# Mutating a minibinder against a bacterial phosphoglycerate mutase

An asparagine in a target loop marks the spot where the binder's first strand begins to pair with its target, a bacterial 2,3-diphosphoglycerate-dependent phosphoglycerate mutase. All structures and outcomes here come from model predictions, and none from experiment.

Target sequence: MELFLIRHAESTNNARKNDAERVADPELTQNGLLQIEYLALFLKKGLHLTKVERETNHKVLDQLYCSATLRALQTAFPIGLSTGLKPEVWLDIHEVGGLYDHNSVEMNKIGFSGLNRVEINKRFPGYILPPDITDRGWWNKEKEKQLASHKRVQRVIQILAERAEEKARIGMVTHGAFMSLFLSMLFKLLPIKNTTFQHYNSSISRITFEKKDIIIIQYLNSFEYLPENLRIPRTTFDI

Starting binder: MKYTLLAVLKKLLAELDDERDDDSDEWITISIPKDDDGLTLRVKQYPDADSDEPFEETTFPFRRDDDN

Backbone model:
Amino acid sequence: MELFLIRHAESTNNARKNDAERVADPELTQNGLLQIEYLALFLKKGLHLTKVERETNHKVLDQLYCSATLRALQTAFPIGLSTGLKPEVWLDIHEVGGLYDHNSVEMNKIGFSGLNRVEINKRFPGYILPPDITDRGWWNKEKEKQLASHKRVQRVIQILAERAEEKARIGMVTHGAFMSLFLSMLFKLLPIKNTTFQHYNSSISRITFEKKDIIIIQYLNSFEYLPENLRIPRTTFDI
Amino acid sequence: MKYTLLAVLKKLLAELDDERDDDSDEWITISIPKDDDGLTLRVKQYPDADSDEPFEETTFPFRRDDDN
């Protein structure tokens, strides 16, 4: 099984001038909207694959997952159109921490809802939604704690590892901190302060699951397909 | 002697972390550029999380033994 990790395009949180502008569920910026057009075309052309695979290629992706965050839903949309796939929302691939605000103690206790089922169906017609996305949204919890994020990422790893022997190319539109934690846990790296797997907005990473316990990094953080002015480097505002 | 990418990464990260003070603001980033001919492990060190430019970049090339 071939896994393609895609970091969502630039969001208003990534581009914020100060931390006080952070919101729980940001939308894409104008740069982000441009990035997703280049991303969808790159994937449609099969340029995430090897030259040999492109020459023998029938489908560039077999399945497309995305998180339920607005920025991930928006990033997956043109990919779905260009590949003919219906994005499937996978709740467990949302960003570390879930939906939260740095400034609101009361809202962090109640929990931000995210988009609800009606809103997602209206804005992103044809997406496959799990039953857990209701008319009340999909989060409605306090900020996710570190132990909960590790358990969630472990569930995702286990599901993907169980699919290792499938002949499938799986895209996943997800988040920077999620991907760093996922890679660290997948490869059993010890936690090290201020250390991350760098993923640009709209970057593509490829991992091969040959077997449940044989996992190969093909590449991480492919972004050079973007015009130089759309290559968004890491910042403190990556979450 | 051949080392795997993962073994080199683990050793390099342990060395870089050991060189930092506990109060250090230094950041380490890891990437592996797409290349059909092989793998390049790229590790960058930054003065802090806000820096646009690394002060050090270390690269290790690896061959794809089974990529025919």

That asparagine is N194. Binder strand 1 runs from it along target T196 and Q198, while helix 1 lies over target F187, L189, I192 and F197. The binder has 68 residues, so higher numbers always belong to the target, and lower ones are the binder's unless marked. The starting binder is the current lead as design 1 is made.

1. L6H in helix 1, with L39G in strand 2, gives a poorer predicted binder. H6 keeps the leucine's contact with target F187 and adds a hydrogen bond to its backbone, while G39 gives up a faint touch on I217 and Q218. A polar ring may suit this greasy patch less well, and glycine may loosen the strand, but the two effects cannot be separated.

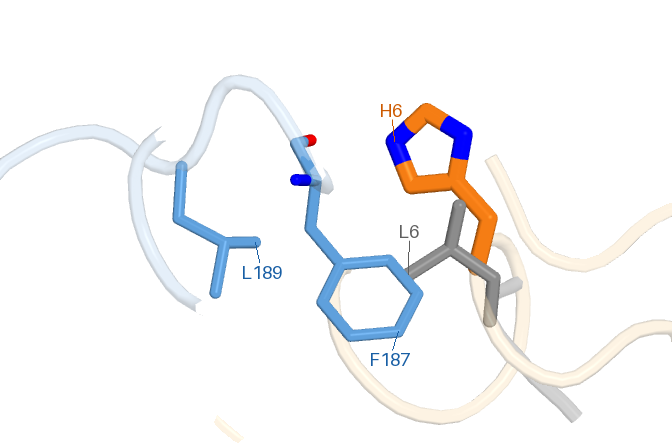
L6H near target F187 and L189, with the old side chain gray, the new one orange and target residues blue. These views use one predicted model apiece and draw its polar contacts as dashes; some don't hold up in repeat predictions, and the text doesn't count them.

2. D25L, in the loop before strand 1, is predicted to destabilize the complex severely. Both side chains only graze target N194, and the contacts do not readily explain so large a loss. Aspartate often shapes turns, a role leucine may fill badly.

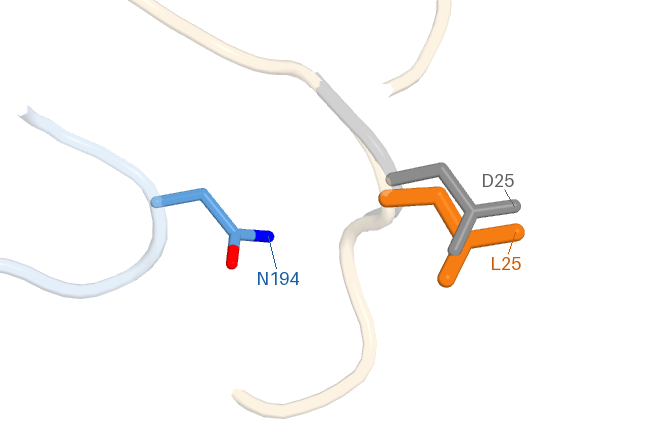
D25L beside target N194.

3. S31Q and I32V, at the end of strand 1 and just beyond it, come out ahead in the prediction. Serine hardly reaches target Q198 and N221, whereas the longer glutamine hydrogen-bonds to both. V32 loses contact with Y219 but keeps I217 and the backbone pairing with L220. The new polar bonds are a plausible cause, though neither mutation is tested alone. This design becomes the current lead.

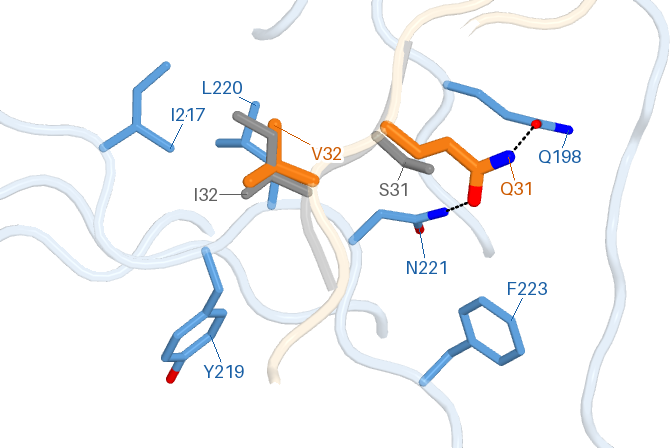
S31Q and I32V among target Q198, I217, Y219, L220 and N221.

4. With L13Y in helix 1, the design falls far behind in the prediction. Leucine rests against target I192, and tyrosine spreads onto L189, L190 and T195 as well. Meanwhile K10 leaves L189, and S24 loses its backbone bond to K193. The larger ring probably displaces its neighbors.

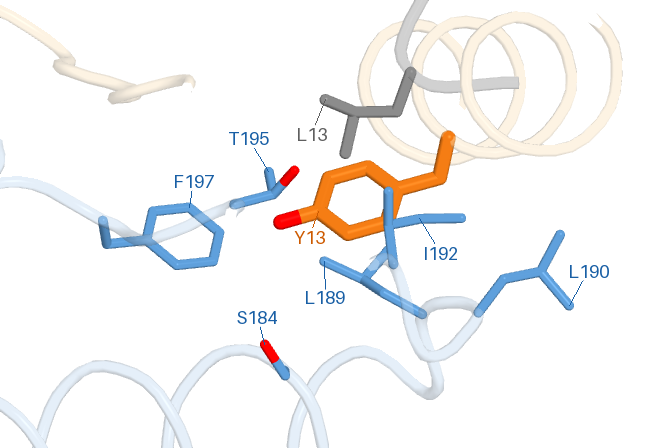
L13Y with target L189, L190, I192 and T195.

5. E26V, just before strand 1, and I28V, within it, make a much poorer predicted binder. V26 takes over the backbone pairing with target N194 and T196 that belonged to I28, and V28 moves along to T196 and Q198. The strand has slipped by two residues, apparently into a less favorable alignment.

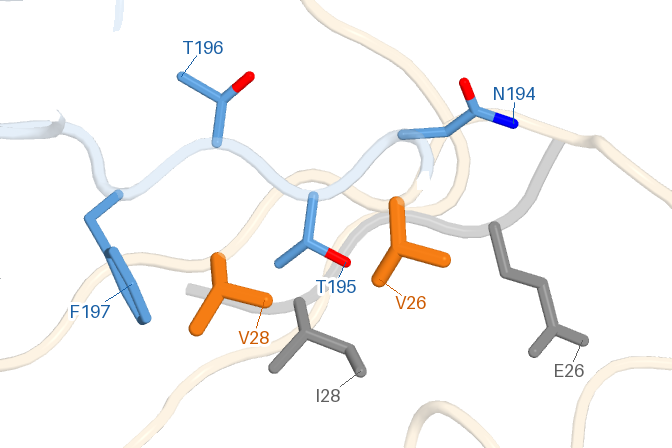
E26V and I28V along target N194, T195, T196 and F197.

6. Combining L13Y with I28V is predicted to destabilize the complex greatly. This time V28 holds the isoleucine's pairing and its contact with target T195. Y13 again extends from I192 to L189 and T195, and K10 again loses L189. Since tyrosine alone causes a large drop, it could account for this one.

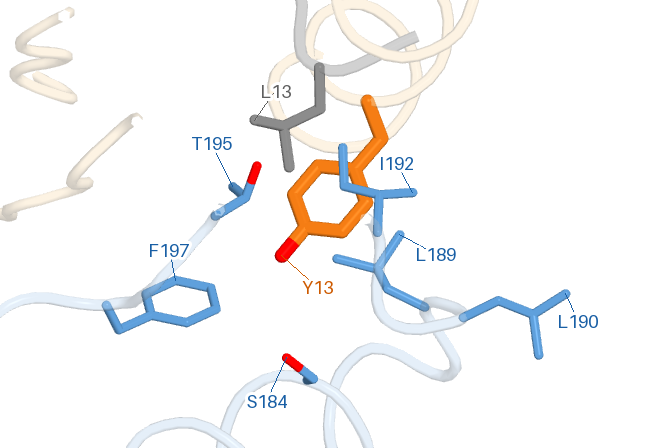
L13Y amid target L189, I192 and T195.

7. I28V by itself comes out behind in the prediction. Its backbone bonds to target N194 and T196 persist, as does its contact with T195, but neighboring W27 loses T195 and S24 lets go of K193. Isoleucine's extra carbon may help fill the space beside the paired strands.

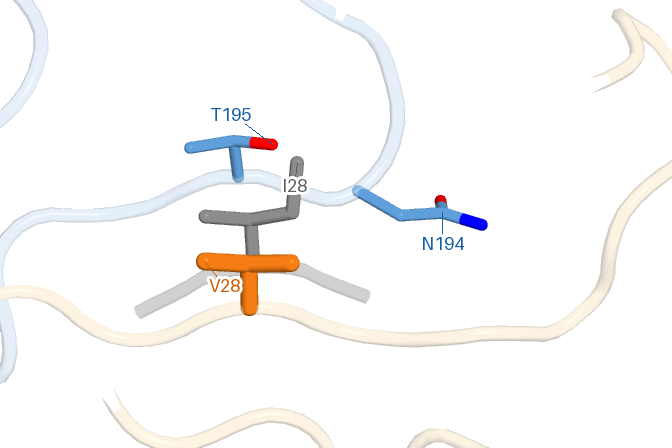
I28V next to target N194 and T195.

8. L13Y together with the loop mutation R20K yields a far poorer predicted binder. Y13 contacts target L189 and I192, while K10 and D17 lose their respective holds on them. Lysine preserves the charge at position 20 but drops the arginine's hydrogen bond to the K193 backbone. With tyrosine present, the cost of that loss is unknown.

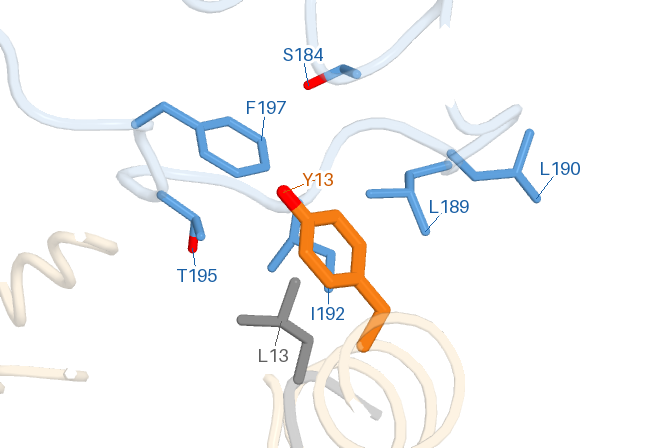
L13Y against target L189 and I192.

9. E26V alone is predicted to destabilize the complex sharply. The binder shifts, V26 pairs with target N194 and T196 in place of glutamate's backbone bond to N194, and I28 advances to F197 and Q198. D22 and S24 both release K193. This mutation is therefore enough to produce the slip seen in design 5, perhaps because valine's preference for strands draws position 26 into the sheet.

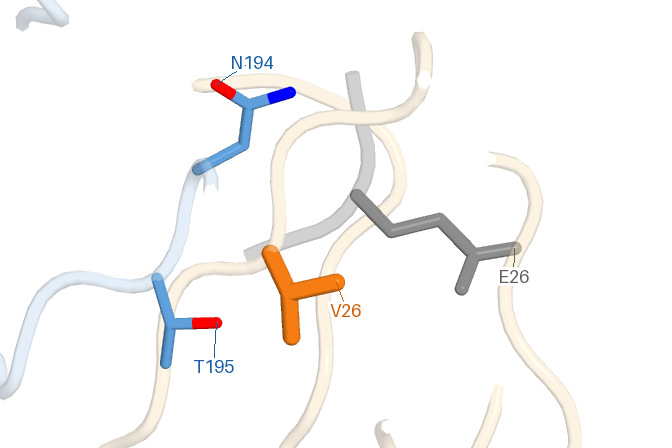
E26V near target N194 and T195, with the old binder laid onto the new pose.

10. L13Y paired with W27L, in strand 1, lands far behind in the prediction. Tryptophan covers target N194, T195, T196 and F237, while leucine reaches only R234. Y13 once more spreads over L189, L190 and T195. The lost aromatic surface may matter, but the tyrosine obscures its share.

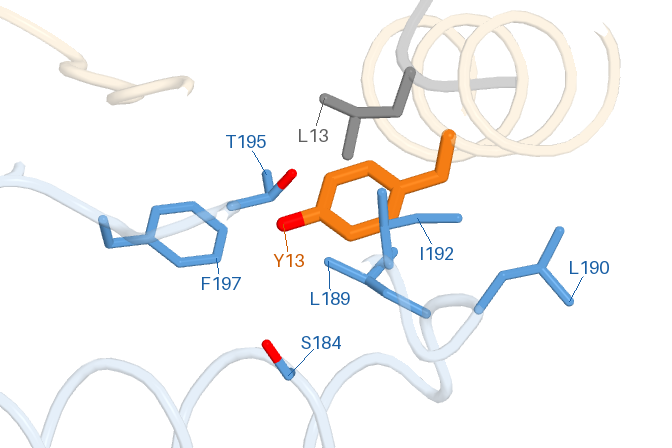
L13Y surrounded by target L189, L190, I192 and T195.

11. K2T, at the start of helix 1, produces a better predicted binder. Lysine has no lasting contact with the target. Threonine nestles against I216 and I217 and hydrogen-bonds to the I217 backbone. A short side chain bearing both a methyl and a hydroxyl seems well matched to a strand offering hydrophobic side chains and an available backbone. The current lead now carries K2T, S31Q and I32V.

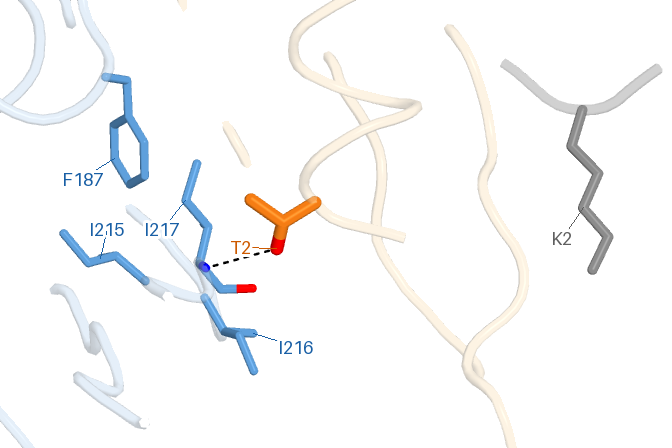
K2T beside target I216 and I217, with the old binder laid onto the new pose.

12. W27V is predicted to destabilize the complex substantially. In place of tryptophan's broad coverage of target N194, T195, T196 and F237, valine merely brushes N194 and R234. T2 also loses its hold on I216 and I217. Both smaller replacements at position 27 give up the same surface, suggesting that the large ring helps seat the binder.

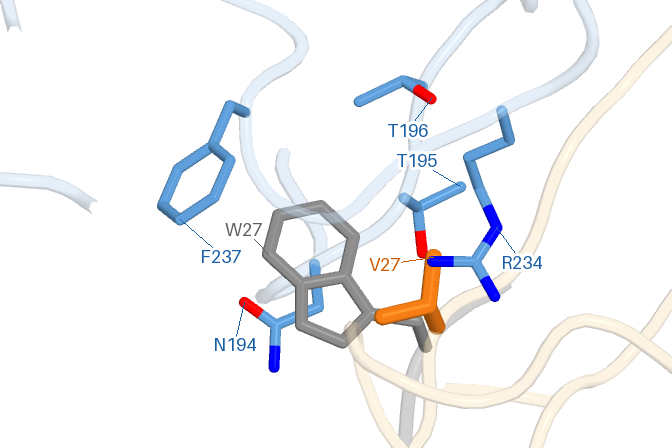
W27V with target N194, T195, T196, R234 and F237.

13. L6M leaves predicted binding about the same. Methionine retains the contact with target F187 and also reaches F197, while V32 loses I217. Another flexible hydrophobic side chain appears acceptable here, but the mutation is not carried forward.

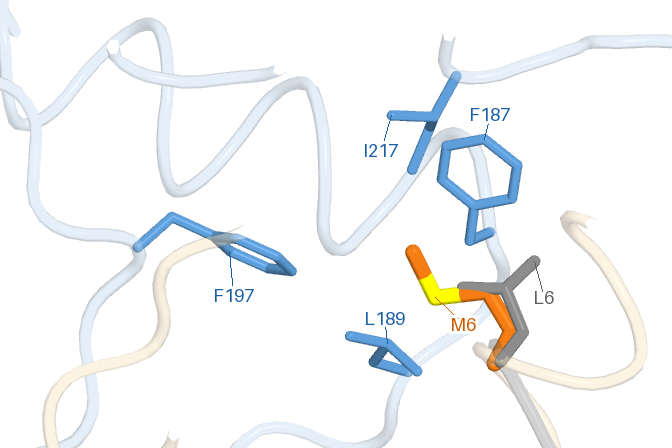
L6M near target F187 and F197.

14. T29V, in strand 1, comes out level in the prediction. Threonine scarcely meets target T196 and Q198, whereas valine sits against both and against F237. Elsewhere, A49 and D50 gain hydrogen bonds to T236, but Q31 loses its bond to N221. Gains and losses may cancel, and the current lead keeps threonine.

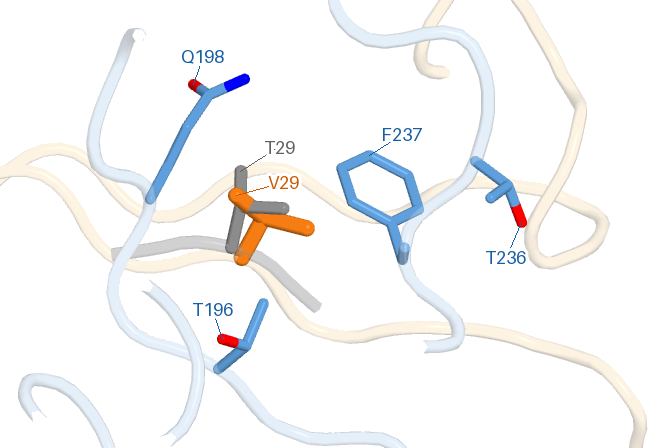
T29V facing target T196, Q198 and F237.

15. R64H, in a loop near the binder's C-terminus, makes little difference to the predicted complex. Arginine hydrogen-bonds to target Q218, and the shorter histidine finds no regular partner. That bond appears dispensable, though the current lead retains R64.

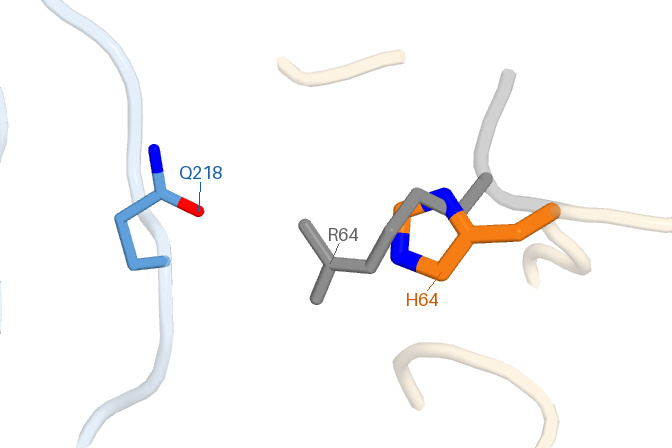
R64H near target Q218.

16. D17K, in helix 1, is a much poorer predicted binder. Lysine keeps the aspartate's contact with target I192 and adds L190, but T2, at the other end of the helix, loses I216 and I217. The longer, oppositely charged side chain may reposition the helix, although the contacts do not establish why.

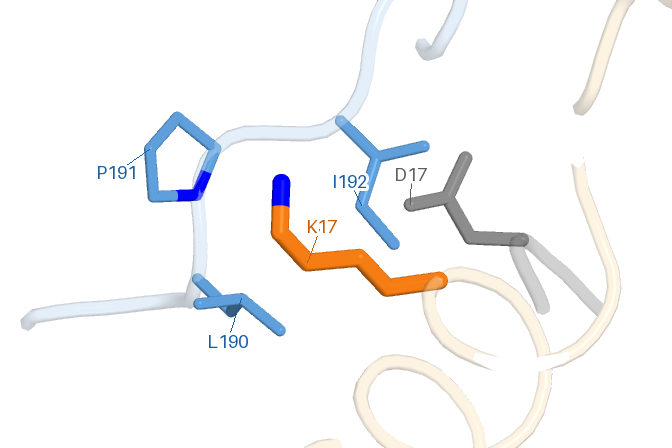
D17K by target L190, P191 and I192.

The best design overall is design 11, carrying K2T, S31Q and I32V. It is a better predicted binder than the start, and its interface is modelled with confidence.

Final binder: MTYTLLAVLKKLLAELDDERDDDSDEWITIQVPKDDDGLTLRVKQYPDADSDEPFEETTFPFRRDDDN

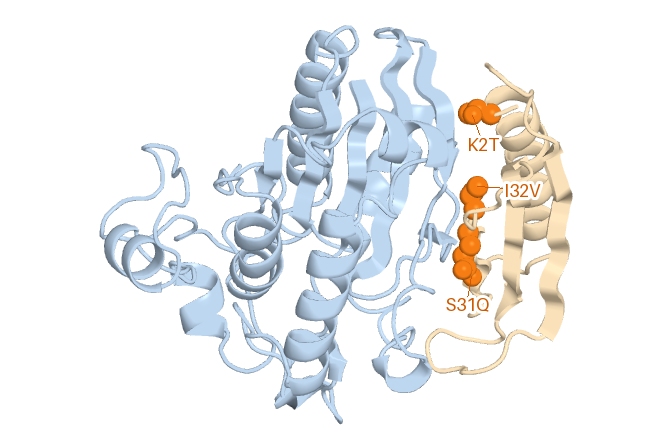
The final complex, with the target pale blue, the binder pale orange and the side chains that differ from the start as orange spheres.

The predictions favor a binder that pairs its backbone with target N194, T196 and Q198 through I28 and I30, and with L220 through V32. Along this strand they favor a large aromatic at 27 and isoleucine over valine at 28. Glutamine at 31, reaching Q198 and N221, is favored in combination with valine at 32. The preceding loop does better with D25 and E26 than with the hydrophobic replacements tried, and valine at 26 pulls the strand out of alignment.

On the helix, the predictions favor threonine at 2 against target I216 and I217, leucine or methionine at 6 against F187, and leucine at 13 against I192, with L9 covering F197 throughout most of these designs. Tyrosine at 13 and lysine at 17 are best avoided, even though each touches more of the target. Positions 29 and 64 tolerate the substitutions tried. Added contacts seem to help most when they leave the strand alignment and the seating of the helix intact.